# Tuning a minibinder against a Neomicrococcus glycosyltransferase

The target is a cell wall biosynthesis glycosyltransferase from Neomicrococcus.

Target sequence: MDSELHAALVTAGFYPQLVSDVLEDALAGYTVVSHMVHLETHIDNAEVHRHVTALVVTNETLVVLHVDDEMLDEQGAHVSATVSTETVPLVRLGSIILSYGYYQPQNYKTGDQLMDLTVTASWSGSQRADLVPATCGDPQCDADHGYQGTLPKEDMVLRVSVEADGAAKVDEARRFARALRGASVRATIDAASGVVAGSAVAPSVAR

Starting binder sequence: GLEARRRRIIAKLRELAKKWGAETPDVDAALRNLENMVDAGDEDEERWLTLLARFLDEVRKVNPNHKIIVEFKQILRQ

Predicted structure:
Amino acid sequence: MDSELHAALVTAGFYPQLVSDVLEDALAGYTVVSHMVHLETHIDNAEVHRHVTALVVTNETLVVLHVDDEMLDEQGAHVSATVSTETVPLVRLGSIILSYGYYQPQNYKTGDQLMDLTVTASWSGSQRADLVPATCGDPQCDADHGYQGTLPKEDMVLRVSVEADGAAKVDEARRFARALRGASVRATIDAASGVVAGSAVAPSVAR
Amino acid sequence: GLEARRRRIIAKLRELAKKWGAETPDVDAALRNLENMVDAGDEDEERWLTLLARFLDEVRKVNPNHKIIVEFKQILRQ
Repeated sequence: MDSELHAALVTAGFYPQLVSDVLEDALAGYTVVSHMVHLETHIDNAEVHRHVTALVVTNETLVVLHVDDEMLDEQGAHVSATVSTETVPLVRLGSIILSYGYYQPQNYKTGDQLMDLTVTASWSGSQRADLVPATCGDPQCDADHGYQGTLPKEDMVLRVSVEADGAAKVDEARRFARALRGASVRATIDAASGVVAGSAVAPSVAR
Repeated sequence: GLEARRRRIIAKLRELAKKWGAETPDVDAALRNLENMVDAGDEDEERWLTLLARFLDEVRKVNPNHKIIVEFKQILRQ
């Protein structure tokens, strides 16, 4: 296991050995380039819900891991956890969207602290549409207007903020997002040129 | 009222951190953020819950015992 990734899992403190073992299986044969481990704790009606997302960019893949747990009794003596992984070839990634949030933008100066970051990625090539009959808005119209529908566009969403997570976590997420975007673009370029993507050596780029 | 209830919660959270050996600078900062919110008269529930979640996360970094979550929930239900 990459030592910095392992340390991030330990720092998150959410079944780090279990998560490490599941991730190590998913990462076997790949080189870790960047990672992001994000713990979200949600409190609702005096209940505590915890969710860990681990995102790992390798030389060829993005690995997305989710962990959820559930207390099965009031004393916390019986707990279950579900750990899932998805391995996505970098060449399948669509647009990597970085949405930046700033406070008091009229006072912005270069280098100001980024307050919020949302990183969105998609890779699903299959479309599942929820189709409904389209209408023109005229209740007297009986013309067939065909169908309209929606398609899911977000397979990965990472949200961090200074208020909830601290400035260091936002900066970490920004570095991860840049690494993910760069890896996705590089994989696409390499696939177009026929370069073998399994190499640990970064491709040379003129200029 | 709400202020009195929130101050009682903060006091019990400080006792929880002491009980579980989690009196660290980060935990103390999380408690102060809760106190500052109450002192400012800020009654926003979502922000309150966000700061509570941060406190729990910081305590659990020091001591991952699941009973801390149970006791935390009991404090919130009072």

All structures and binding outcomes here are predicted by computer, not measured in a laboratory.

## K73->E

How does K73->E alter the binder's interaction with the target?

Result: The predicted interaction is greatly enhanced. On binder helix 4, E73 gives up lysine's salt bridge to target E47, stays against E47 and V48, and adds a hydrogen bond to the V48 backbone. That bond may help, even as binder R54 loses a hydrogen bond and R77 a salt bridge. This mutant becomes the template, the best design so far, on which further swaps are made.

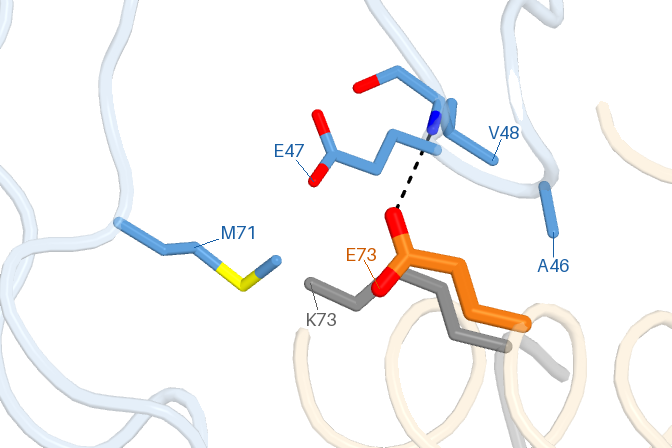
K73->E beside target E47 and V48, with the old side chain gray, the new one orange and target residues blue. Dashes in these pictures mark polar contacts in a single prediction; the text follows the consensus of the predictions, so the two can differ.

## R60->K + E73->K

What would you anticipate from R60->K + E73->K?

Result: Essentially no change in predicted binding, so the template stays. K73 trades the backbone bond for its old salt bridge. On helix 3, K60 touches the similarly charged target R50, while binder D57 and R77 gain salt bridges to target R50 and E47, respectively. These additions may offset the loss of glutamate.

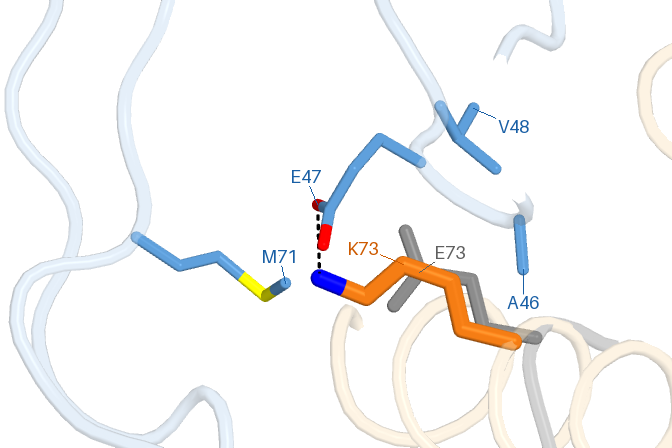
E73->K beside target E47 and V48.

## K12->N + D57->N + E73->M

Does K12->N + D57->N + E73->M gain or lose affinity against the template?

Result: It loses a great deal of predicted affinity. In the template, K12 on helix 1 has no lasting target contact, while D57 and E73 hydrogen-bond to target T41 and the V48 backbone. The mutant cannot be placed reliably on the target, so contacts cannot single out a cause.

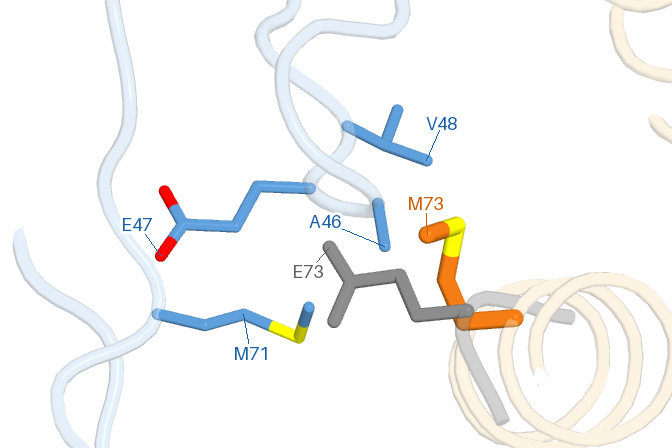
E73->M near target E47 and V48.

## H66->R + E73->K

Is H66->R + E73->K a gain or a loss, in your view?

Result: Seemingly a loss, as modelled. On helix 4, R66 keeps histidine's hydrogen bond to target Y15 and adds a salt bridge to D69. However, K73 gives up the bond to the target V48 backbone, and binder I69 leaves target M71, which may outweigh the new charge pairing.

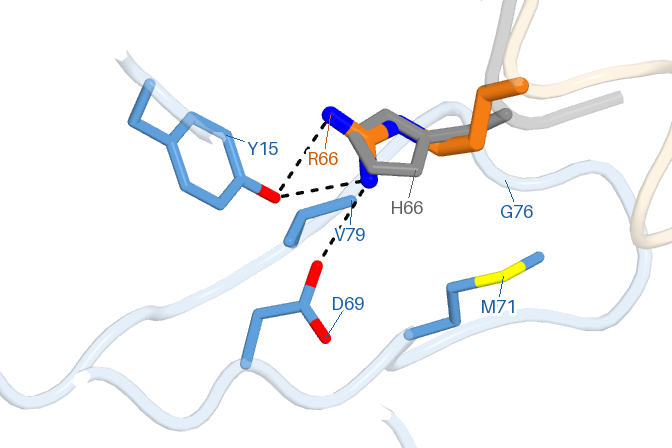
H66->R among target Y15, D69, M71 and V79.

## L51->Y + R54->N + L56->W

What does L51->Y + R54->N + L56->W do to the interaction?

Result: The computed interaction is sharply diminished. On the template's helix 3, L51 grazes target E163, R54 rests against D165 and L56 meets V48. The bulky aromatic rings may not fit, but without a trustworthy bound structure that remains a guess.

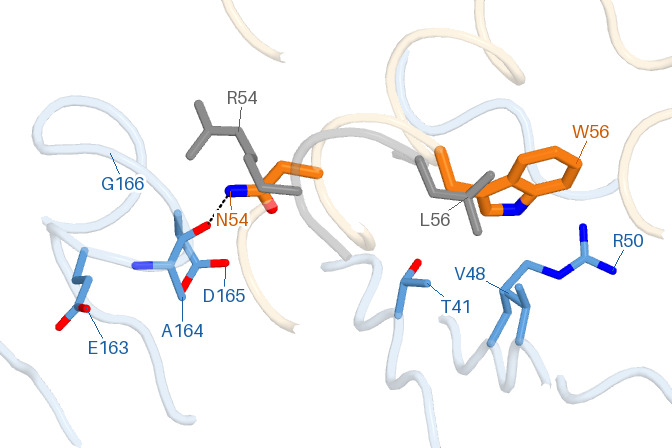
R54->N and L56->W with target T41, V48, E163 and D165.

## L76->A

If you try L76->A, what outcome do you expect?

Result: A decline in predicted binding. L76 on helix 4 touches target I43 and A46, whereas the shorter alanine reaches only A46. Because this swap comes alone, it suggests that hydrophobic contact with I43 matters.

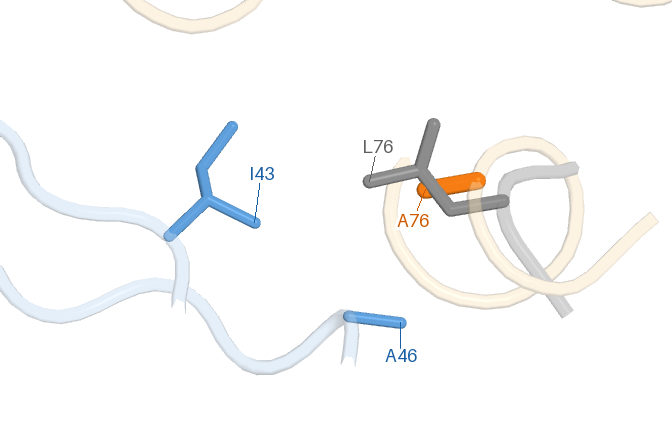
L76->A beside target I43 and A46.

## R60->M + P64->Q

Does affinity rise or fall with R60->M + P64->Q?

Result: Predicted affinity rises. Neutral M60 lies against target R50, where arginine places one positive charge near another. In a binder loop, Q64 hydrogen-bonds to the target G13 backbone, whereas proline has no stable contact. Binder H66 also gains a hydrogen bond to target D69. Either swap could be responsible, and both enter the template.

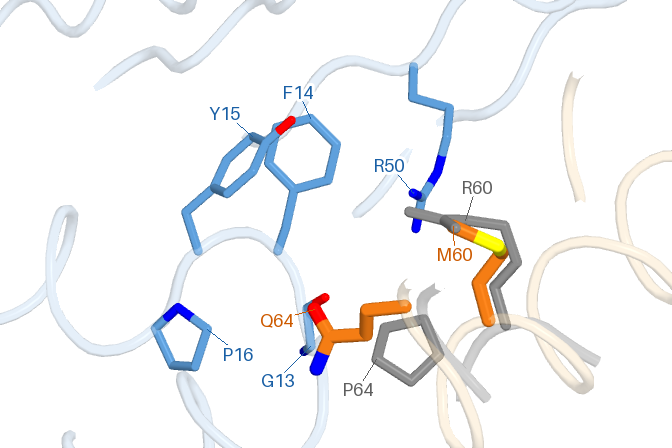
R60->M and P64->Q with target G13, Y15 and R50.

## L49->M + E73->K

Would you call L49->M + E73->K a gain or a loss?

Result: A predicted loss. On helix 3, M49 meets target I43 just as leucine does. K73 again exchanges its backbone bond for a salt bridge, and binder Q64 and R77 lose hydrogen bonds to the backbones of target G13 and A46. Those losses plausibly outweigh new contacts elsewhere.

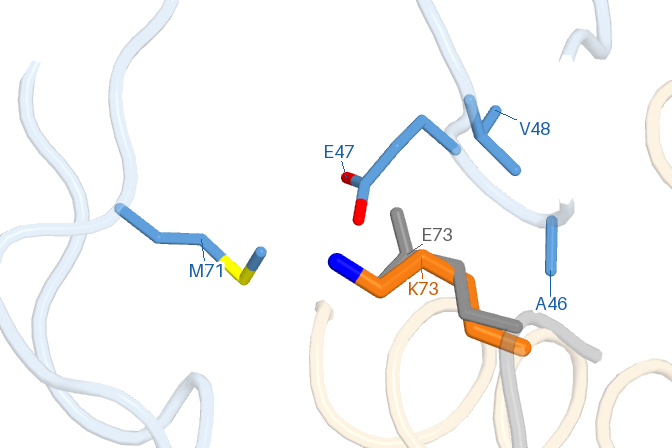
E73->K next to target A46, E47 and V48.

## D57->G + E73->L

How does D57->G + E73->L change the interaction?

Result: The modelled interaction is much diminished. G57 has no side chain to hydrogen-bond with target T41 and hardly reaches L39. L73 touches target A46, E47 and V48 but lacks the backbone bond. Losing these polar anchors is a likely cause, and glycine may also loosen helix 3.

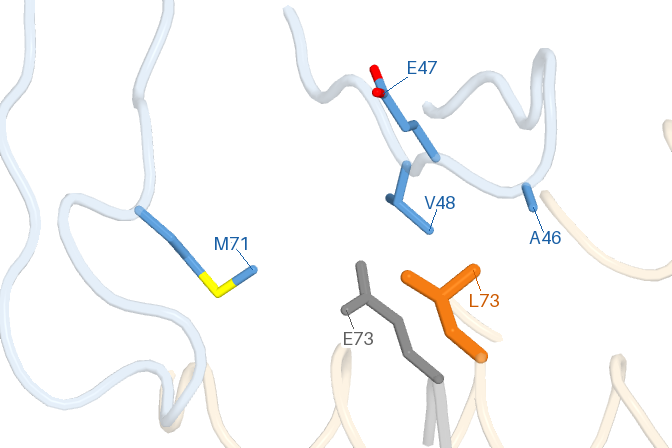
E73->L beside target A46, E47 and V48.

## N36->E + D57->N + H66->R

What do you anticipate for N36->E + D57->N + H66->R?

Result: An improvement in predicted binding. Position 36 on helix 2 has no persistent target contact before or after. N57 preserves aspartate's contact with target L39 and hydrogen bond to T41. R66 gives up histidine's contacts with target Y15, M71 and V79 and forms a salt bridge to D69, despite nearby R50.

Elsewhere, binder L51 settles against target E163 and binder R54 bonds to the V162 and E163 backbones, though binder Q64 and R77 lose their backbone bonds. No single swap can take the credit, and all three join the template.

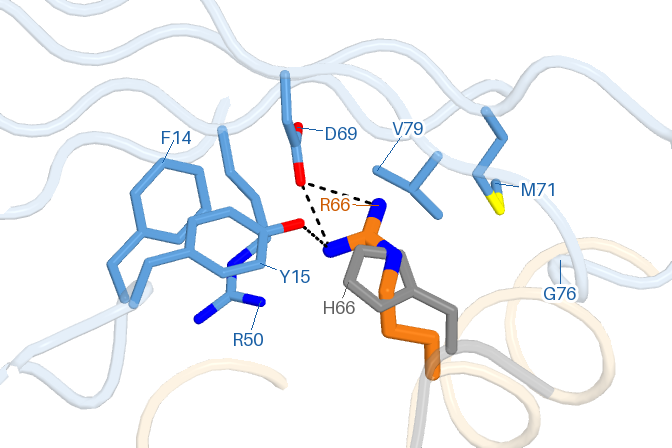
H66->R among target Y15, R50 and D69.

## L52->V + N57->T + F72->W

Does the L52->V + N57->T + F72->W mutant gain or lose affinity?

Result: Its predicted affinity falls steeply, and no dependable binding arrangement emerges. In the template, L52 on helix 3 brushes target I43, N57 bonds to T41, and F72 on helix 4 covers I43 and V48. Tryptophan may crowd that patch, or threonine may fall short of T41, but neither idea is tested alone.

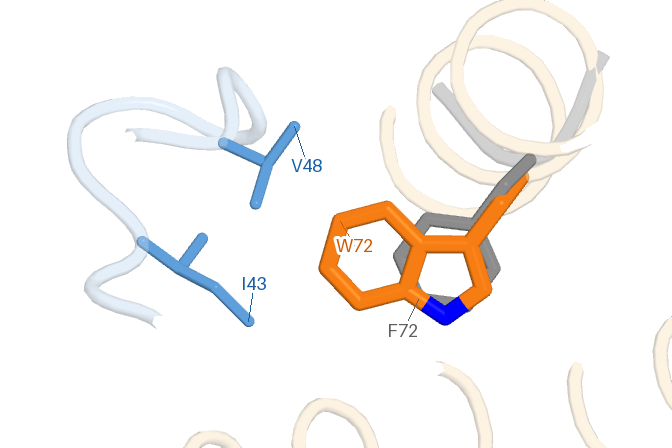
F72->W near target I43 and V48.

## L52->D + E73->R

Do you see L52->D + E73->R as a gain or a loss?

Result: Apparently a loss in computed binding. D52, like leucine, only skims target I43, but it brings a charge near that nonpolar residue. R73 forms salt bridges with target E47 and E74 and bonds to the E74 backbone, yet abandons V48. Binder L56 also leaves V48, and binder L76 leaves A46, suggesting that the added charge pairs do not repay the lost packing.

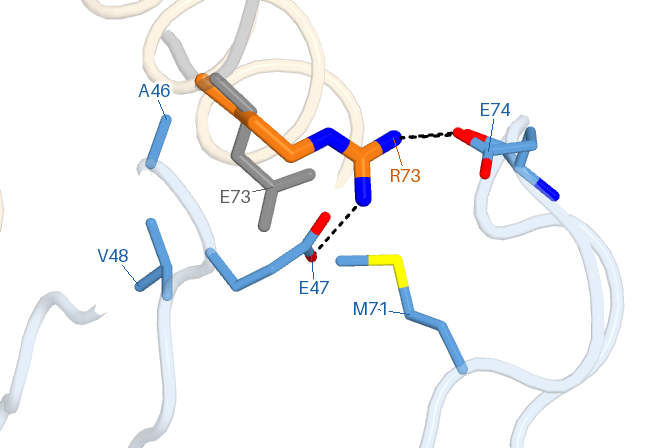
E73->R with target E47, V48 and E74.

## V70->M

How does V70->M affect the interaction?

Result: The predicted interaction is about the same, and the template keeps valine. V70 on helix 4 touches target Q75, while M70 merely grazes E74, so the Q75 contact seems dispensable.

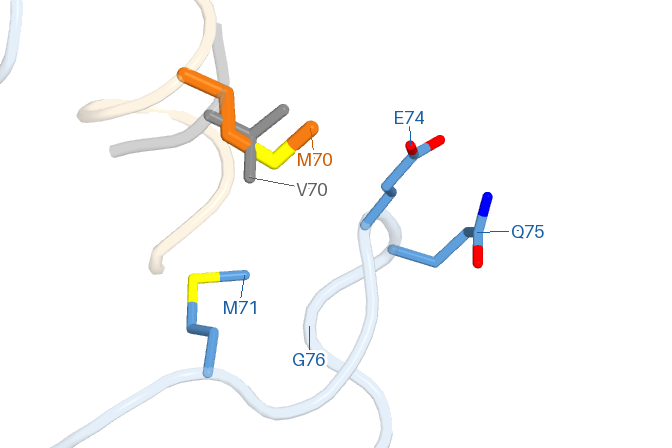
V70->M near target E74 and Q75.

## L51->I + L56->V + V70->D

What outcome would you expect from L51->I + L56->V + V70->D?

Result: A decline in modelled binding. I51 still meets target E163, but binder R54 loses its bond to that residue's backbone. The shorter V56 scarcely reaches target V48, and D70 has no regular partner. Thinner packing at V48 is one plausible cause.

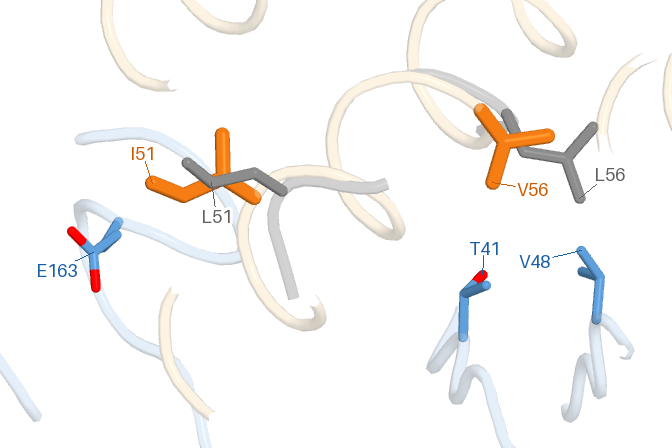
L51->I and L56->V with target T41, V48 and E163.

## L51->R + R54->I

Is affinity gained or lost with L51->R + R54->I?

Result: Predicted affinity is lower. R51 loses leucine's contact with target E163. I54 touches target A164, but its side chain cannot donate arginine's hydrogen bonds to the V162 and E163 backbones. Both changes may loosen the hold on this target helix.

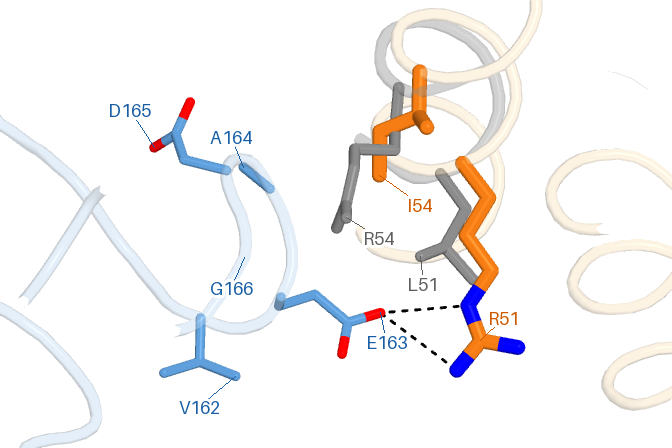
L51->R and R54->I beside target V162, E163 and A164.

## The best design and what this target wants

The best design carries N36->E + D57->N + R60->M + P64->Q + H66->R + K73->E and is predicted to bind far better than the start, with a confidently modelled interface.

Final binder sequence: GLEARRRRIIAKLRELAKKWGAETPDVDAALRNLEEMVDAGDEDEERWLTLLARFLNEVMKVNQNRKIIVEFEQILRQ

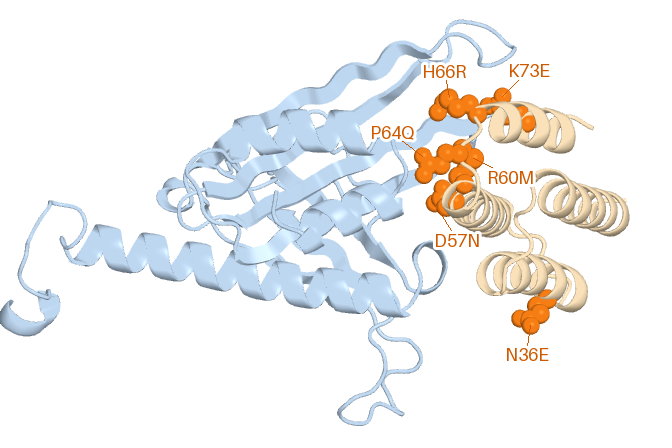
The final complex, with the target pale blue, the binder pale orange and side chains that differ from the start as orange spheres.

The predictions favor substantial hydrophobic side chains on binder helices 3 and 4, where L49, L56, I69, F72 and L76 cover target I43 and V48. The evidence is cleanest for L76, where alanine alone weakens predicted binding.

Around that patch, they favor hydrogen-bonding side chains: E73 for the target V48 backbone, asparagine or aspartate at 57 for target T41, and R54 for the target V162 and E163 backbones, with L51 alongside. Neutral M60 facing target R50 and positive R66 facing target D69 also fit, though both arrive with other swaps.

The predictions disfavor trimming the hydrophobic patch and, within combined swaps, placing tryptophan at 56 or 72, placing glycine at 57, or replacing R54. They also argue against choosing by charge alone: although target E47 is close by, no mutant with lysine or arginine at binder position 73 beats a template with glutamate there.